Mutating a minibinder against a phage tail component domain-containing protein

The target was a phage tail component domain-containing protein, or possibly one domain of it: MIPDIKLNNISMLNLGWLRKSINFPAPQSQSNTIVVPGRNSPIRYTEALGRVSYQPRSFDISLSMLGTREKFNQMSEQIVNRFAGRLVDVILSEEPALYYVGTLEITPGYDPLTHKGQLAISSTDSDAYRYHTTETVVIQNGNGMAVLTNDFMPAVPTVTVTEETTLKWQVGTDRFIKTVSAGTWTFPELELGQGENEIEVTTGGTVTFRYREGRL

The starting minibinder had 89 residues: MPSVEADPDRENDDFLYGYLYLRDGDKNDFLGSFVIAFNDGKADEVKVFVDKSDLSESPESIMKKIKKTLKDKFGATDVTEEDFIFLDD

In silico complex, binder last:
């Protein structure tokens, strides 16, 4: 399979760029330590905050083309003007269900001896999470138990209700109840964990949950 | 009669790519480039980039010549019109 990369859903292969190499290292956990005078080892507070946080990930991409310097200049100018220094969604053809997000630095280079053009593309501020390319939508009609399946990244859904609706759910040992009128709502307390999240719905209408899933 | 020549530039285990030239008598003009992905030693997927805008032949005629050359030289038998990208358009 010829590898491709999409930048903001635009195929680089279809624009004449061969994906020569990629390097997308796993994100590193944020080292949260404090050196306390009189202790032999630092205190690790990552666990004290109740969950692991992650540093931004970095990545590198090399694209190439074969042709004249004039064609390279034309082709590379289009990419640089469109994407350089901008926050971009990046989809690898091997994993079309996920995208990375990061600010791109782009360095063109042309070798007149071999007639090869190259774009070196990198990011050092990429989000640690990769996001699902498709937003997750769960629709509950009438009373019942809505089951919202979520990937690793915690998510807070947008909730759209057509009539007065009561939602009941639990996070750990904490129980929540909200009664809202027709409209679109976001509740910070309605945070979906990994796996199945149950929400008891009491409504005469329809409830639509929308959320962006993600993973590392 | 003008003909298409393919000159491979680089290979690895997964890809072969190189240059395409349009030969017309003593003239060899750069026509574009190609990439072929191989699976189990057989050509599996092809992309062709055509970047010469001043062709005297129709796009259909030039695509036919390129398909024949890639088939004859590399065994790429399933090249279709969707595998072509005309960069000068």
């Amino acid at each position: 399979m010829i590898p491709d990369i999409k930048l903001n859903n635009i195929s680089m292969l279809n624009l004449g760029w061969l994906r020569k190499s990629i390097n997308f290292p796993a994100p590193q956990s944020q080292s949260n330590t404090i050196v306390v005078p009189g202790r032999n080892s630092p205190i690790r507070y990552t666990e004290a905050l109740g969950r692991v946080s992650y540093q931004p990930r970095s990545f590198d991409i090399s694209l190439s083309m074969l042709g004249t310097r004039e064609k390279f200049n034309q082709m590379s100018e289009q990419i640089v003007n469109r994407f350089a220094g901008r926050l971009v969604d990046v989809i690898l053809s091997e994993e079309p269900a996920l995208y990375y997000v990061g600010t791109l630095e782009i360095t063109p280079g042309y070798d007149p001896l071999t007639h090869k053009g190259q774009l070196a593309i990198s990011s050092t501020d990429s989000d640690a999470y990769r996001y699902h390319t498709t937003e997750t939508v769960v629709i509950q009609n009438g009373n019942g138990m809505a089951v919202l399946t979520n990937d690793f990244m915690p998510a807070v859904p947008t909730v759209t209700v057509t009539e007065e609706t009561t939602l009941k759910w639990q996070v750990g040992t904490d129980r929540f109840i909200k009664t809202v009128s027709a409209g679109t709502w976001t509740f910070p307390e309605l945070e979906l964990g990994q796996g199945e999240n149950e929400i008891e719905v009491t409504t005469g209408g329809t409830v639509t949950f929308r959320y962006r899933e993600g993973r590392l | 009669m003008p003909s298409v020549e393919a000159d491979p530039d680089r290979e690895n285990d997964d890809f072969l790519y190189g240059y395409l030239y349009l030969r017309d008598g003593d003239k060899n003009d750069f026509l574009g480039s190609f990439v072929i992905a191989f699976n189990d030693g057989k050509a599996d997927e092809v992309k062709v980039f055509v970047d010469k805008s001043d062709l005297s032949e129709s796009p259909e005629s030039i695509m036919k010549k390129i398909k024949k050359t890639l088939k004859d030289k590399f065994g790429a038998t399933d090249v279709t019109e969707e595998d072509f990208i005309f960069l000068d358009d």

Nothing was tested at the bench; all structures and effects on binding were computed predictions.

The binder laid a sheet across the target. Binder Phe15, Tyr17, Val35 and Phe49 covered a hydrophobic patch formed by target Ile2, Pro3, Leu13, Gly16 and Leu18, while binder Glu45 met the target's N-terminus. Binder Tyr19 and Phe30 lay around target Leu66, Gly67 and His115, and binder Asp51 and Leu87 reached the target helix bearing Lys71 and Met75. On the binder's first strand, Asp9 and Arg10 sat near target Lys116, with Arg10 also close to target Lys20. Each mutant was compared with the reference, meaning the best design up to that point.

Asp9 to Glu probably impaired predicted binding. Either acid formed a salt bridge with target Lys116, but with the longer one, binder Tyr19 moved its hydrogen bond from target Thr114 to Ser64, and binder Ser33 left target Leu66. The extra methylene may have nudged the sheet out of position.

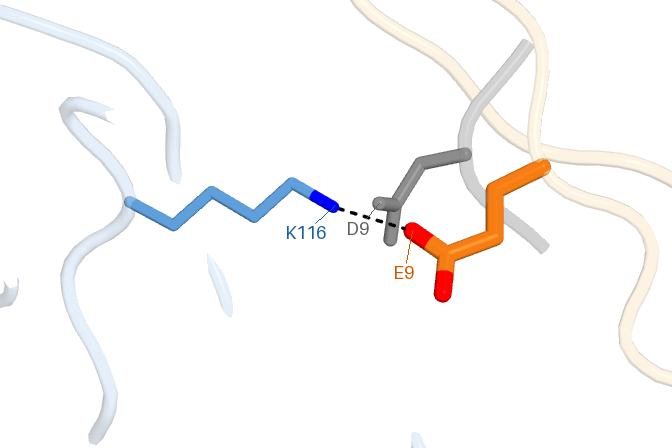
Asp9 to Glu beside target Lys116, with the old binder laid onto the new pose; close-ups show the old side chain in gray, the new in orange and target residues in blue. The close-ups each come from a single predicted structure, whose polar contacts are dashed; a bond that most other predictions lack is treated as absent in the text.

Val35 to Trp was predicted to reduce affinity sharply. On the third strand, valine had nestled against target Ile2 and Leu18, whereas the mutant could not be placed reliably. The indole was probably too large for that space.

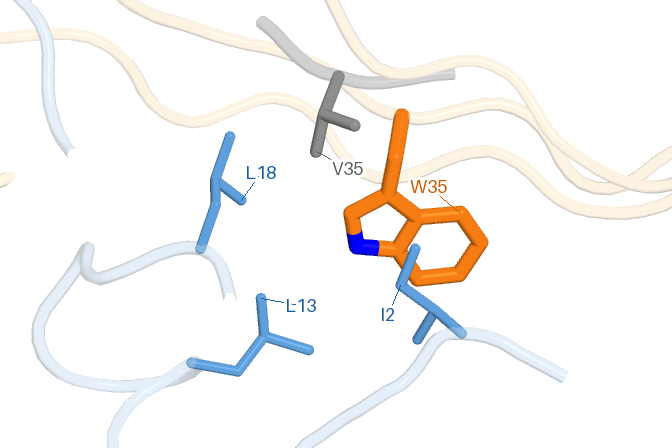
Val35 to Trp with target Ile2, Leu13 and Leu18.

The binder carrying Ala37 to Tyr fell far short of the reference in modelled binding. Farther along the same strand, the alanine methyl had touched target Ile2. No convincing complex emerged with tyrosine, suggesting little room here too.

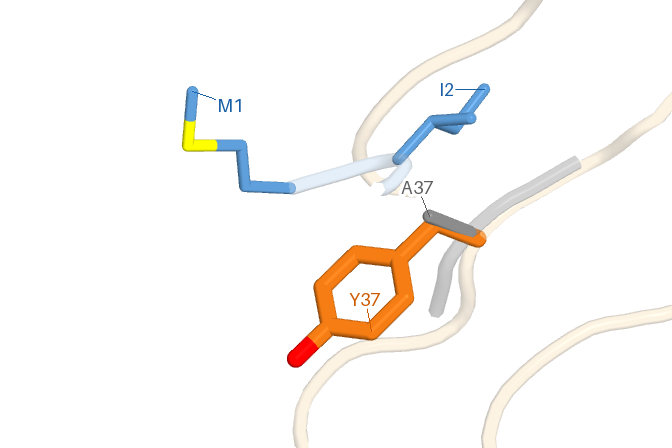
Ala37 to Tyr with target Met1 and Ile2.

For Phe30 to Gln, the computed effect on binding was about nil. The third-strand ring had rested on target Gly67; glutamine kept that contact, reached Leu66 and hydrogen-bonded to His115. Contacts elsewhere were both made and broken, perhaps cancelling any benefit, and the starting design remained the reference.

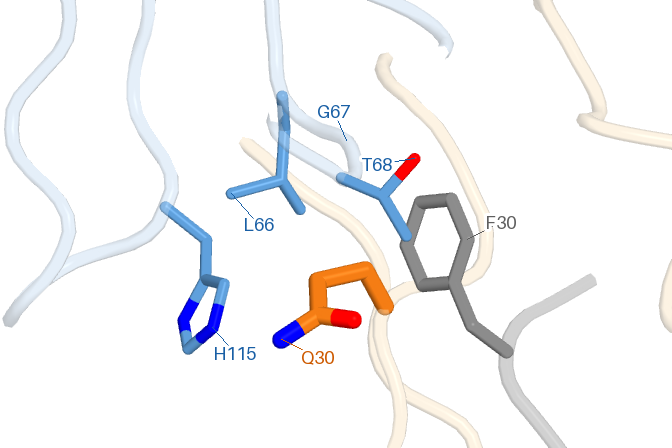
Phe30 to Gln with target Leu66, Gly67, Thr68 and His115.

Phe49 to Asp together with Leu87 to Ala gave what was predicted to be a much worse binder. Phe49, on the fourth strand, had covered target Leu13 and Gly16, and Leu87, on the fifth, had met target Met75. The mutant had no dependable binding mode. Lost hydrophobic contact was a likely cause, though the pair did not separate the two contributions.

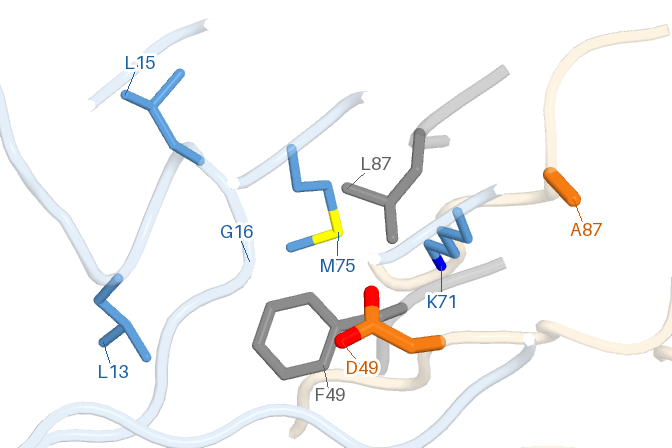
Phe49 to Asp and Leu87 to Ala with target Leu13, Leu15, Gly16, Lys71 and Met75.

The mutant combining Tyr19 to Phe and Glu45 to Asp was expected to gain affinity, and became the reference. On the second strand, Phe19 stayed against target Leu66 and His115 but gave up the hydrogen bond to the Thr114 backbone. On the fourth, Asp45 still contacted target Met1 and Ile2 and hydrogen-bonded to the Ile2 backbone. A ring without a hydroxyl may be cheaper to bury, and a shorter acid cheaper to immobilize, but neither mutation could be credited alone.

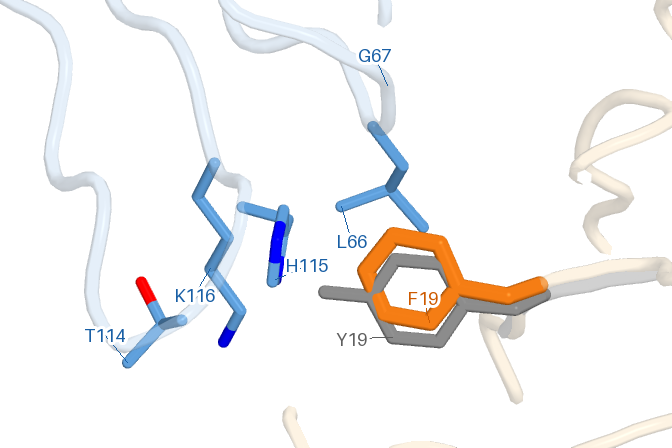
Tyr19 to Phe with target Leu66, Gly67, Thr114, His115 and Lys116.

Tyr21 to Lys brought a probable improvement in predicted binding and was carried forward. Neither side chain at this second-strand position touched the target consistently, so the contacts did not explain the gain.

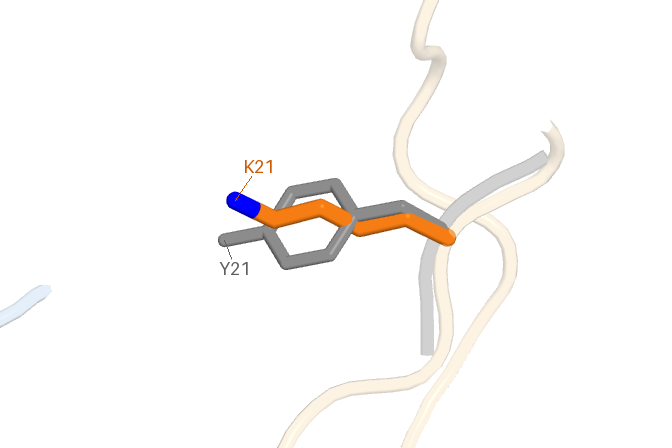
Tyr21 to Lys, with no target residue near enough to draw.

Phe15 to Asn came out as affinity-reducing in the prediction. The second-strand ring had covered target Ile2 and Pro3, whereas asparagine only grazed Pro3, and binder Asp45 lost contact with target Met1. A small amide seemed a poor cover for this nonpolar stretch.

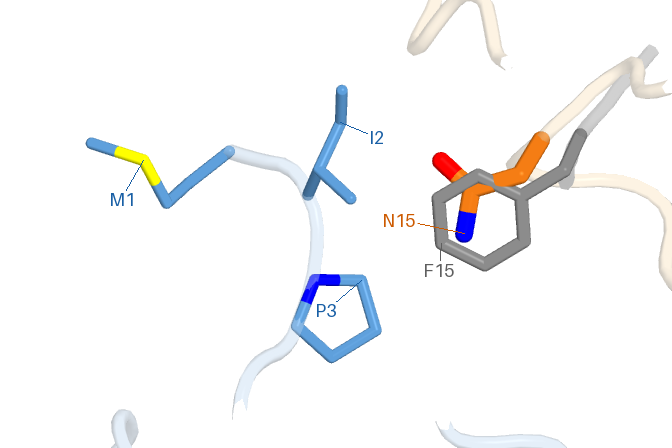
Phe15 to Asn with target Met1, Ile2 and Pro3.

With Leu87 to Asn, the binder greatly underperformed the reference in computed binding. In this reference, leucine lay against target Lys71. Asparagine merely brushed Lys71 and Gln74, and the backbone of binder Asp88 lost its hydrogen bond to Lys71. Leucine may have steadied the lysine by lying along its aliphatic stem.

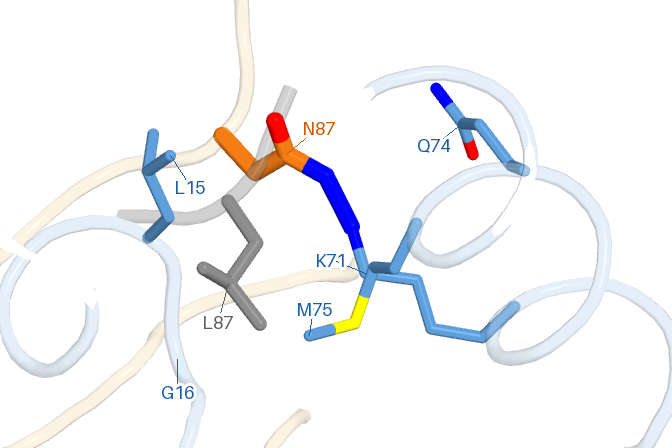
Leu87 to Asn with target Leu15, Gly16, Lys71, Gln74 and Met75.

The predicted effect of Phe30 to Tyr plus Leu87 to Ala was strongly unfavorable. Tyr30 stayed on target Gly67 and traded contact with Thr68 for a hydrogen bond to the Leu66 backbone. Ala87 made no lasting contact, and the bond from binder Asp88 to target Lys71 went again, as did a salt bridge from binder Glu11 to target Lys116. The preceding mutant made leucine's removal the likelier cause, without clearing the tyrosine.

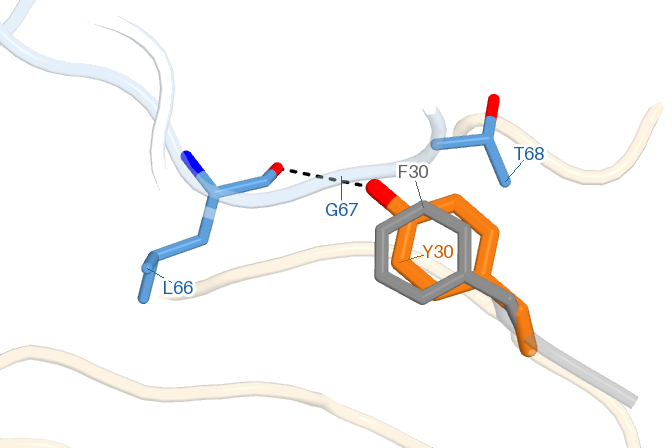
Phe30 to Tyr with target Leu66, Gly67 and Thr68.

Phe49 to Ala on its own meant a probable severe impairment of modelled binding. Without the ring over target Leu13 and Gly16, the binder found no well-defined placement. Since alanine introduced no charge, the loss of the large hydrophobic surface appeared sufficient to unsettle the complex.

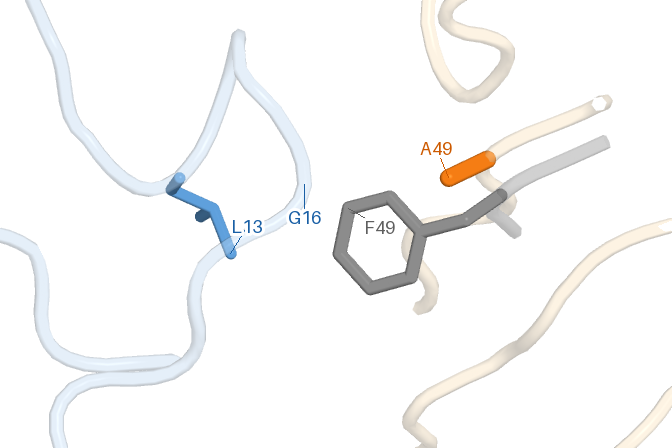
Phe49 to Ala with target Leu13 and Gly16.

Asp45 to Ser with Asp51 to Glu was predicted to lower affinity. Serine only skimmed target Met1 and Ile2 and lost the backbone hydrogen bond. Along the same strand, Glu51 still touched target Lys71 but exchanged the salt bridge for hydrogen bonds to Thr68, while binder Asp89 paired with the lysine instead. The new bonds apparently did not repay the losses, and either mutation could have been responsible.

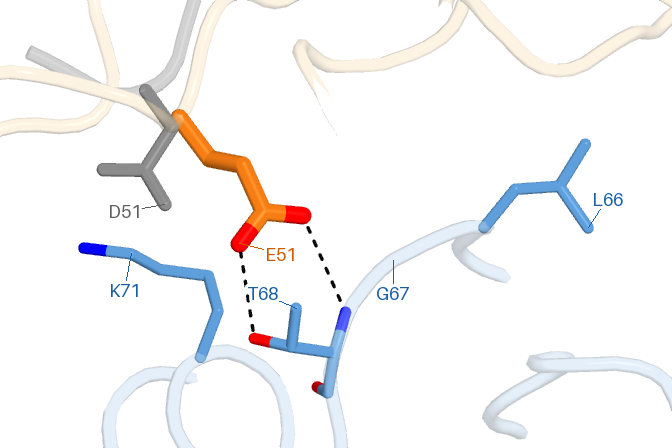
Asp51 to Glu with target Leu66, Gly67, Thr68 and Lys71.

Carrying Asp45 to Ala alone, the binder trailed the reference in predicted binding. Alanine still touched target Ile2 but lost Met1 and the backbone hydrogen bond, and binder Lys47 came off Ile2. As with serine, this suggested that position 45 needed an acceptor able to reach the target's backbone.

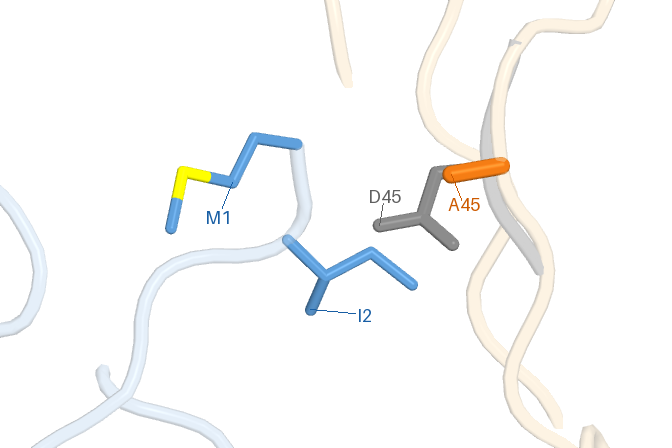
Asp45 to Ala with target Met1 and Ile2.

Leu87 to Gln had a very unfavorable effect on computed binding. Glutamine lay against target Lys71 as leucine had, so the contacts alone did not account for the drop. Taken with asparagine and alanine, it suggested that hydrophobic bulk mattered here, beyond simply reaching the helix.

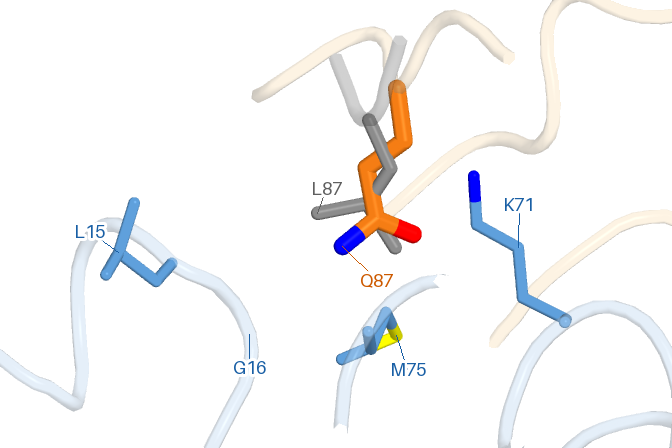
Leu87 to Gln with target Leu15, Gly16, Lys71 and Met75.

The Arg10 to Glu mutant was expected to gain affinity, and it was kept. In the reference, this first-strand arginine had no persistent partner on the target. Glutamate formed a salt bridge with target Lys20, although binder Glu11 lost its own with target Lys116. Reversing the charge probably suited a surface presenting two lysines.

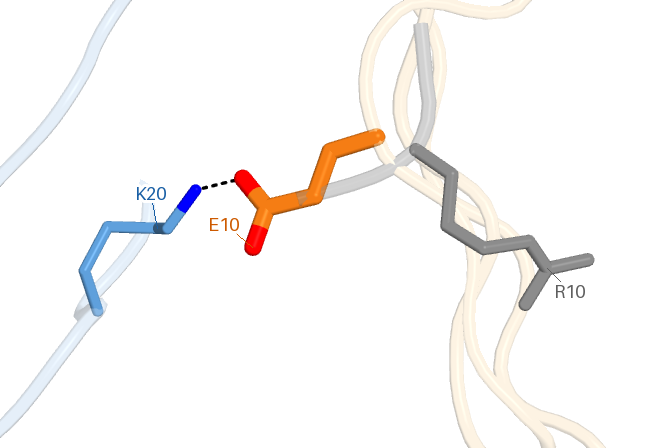
Arg10 to Glu with target Lys20.

That mutant was the best design overall, with predicted binding far better than the start. It carried Arg10 to Glu, Tyr19 to Phe, Tyr21 to Lys and Glu45 to Asp: MPSVEADPDEENDDFLYGFLKLRDGDKNDFLGSFVIAFNDGKADDVKVFVDKSDLSESPESIMKKIKKTLKDKFGATDVTEEDFIFLDD

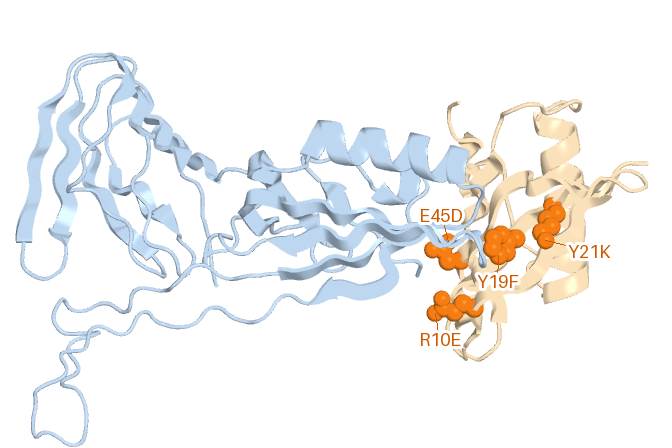
The final complex, with the target in pale blue, the binder in pale orange and side chains that differ from the start as orange spheres.

Against this target, the predictions favored a sheet with large hydrophobic side chains at the main contacts: binder Phe15 over target Ile2 and Pro3, Phe49 over target Leu13 and Gly16, and Leu87 against target Lys71 and Met75. Around these they favored acids, with binder Asp9 facing target Lys116, Glu10 facing target Lys20, and Asp45 reaching the backbone of target Ile2. Binder Phe19, on target Leu66 and His115, was favored jointly with Asp45, and Lys21 helped for no evident structural reason, while position 30 tolerated glutamine. The predictions argued against bulky aromatics at binder positions 35 and 37, small or polar replacements at 49 and 87, asparagine at 15, a longer acid at 9, and a side chain at 45 unable to keep the backbone hydrogen bond.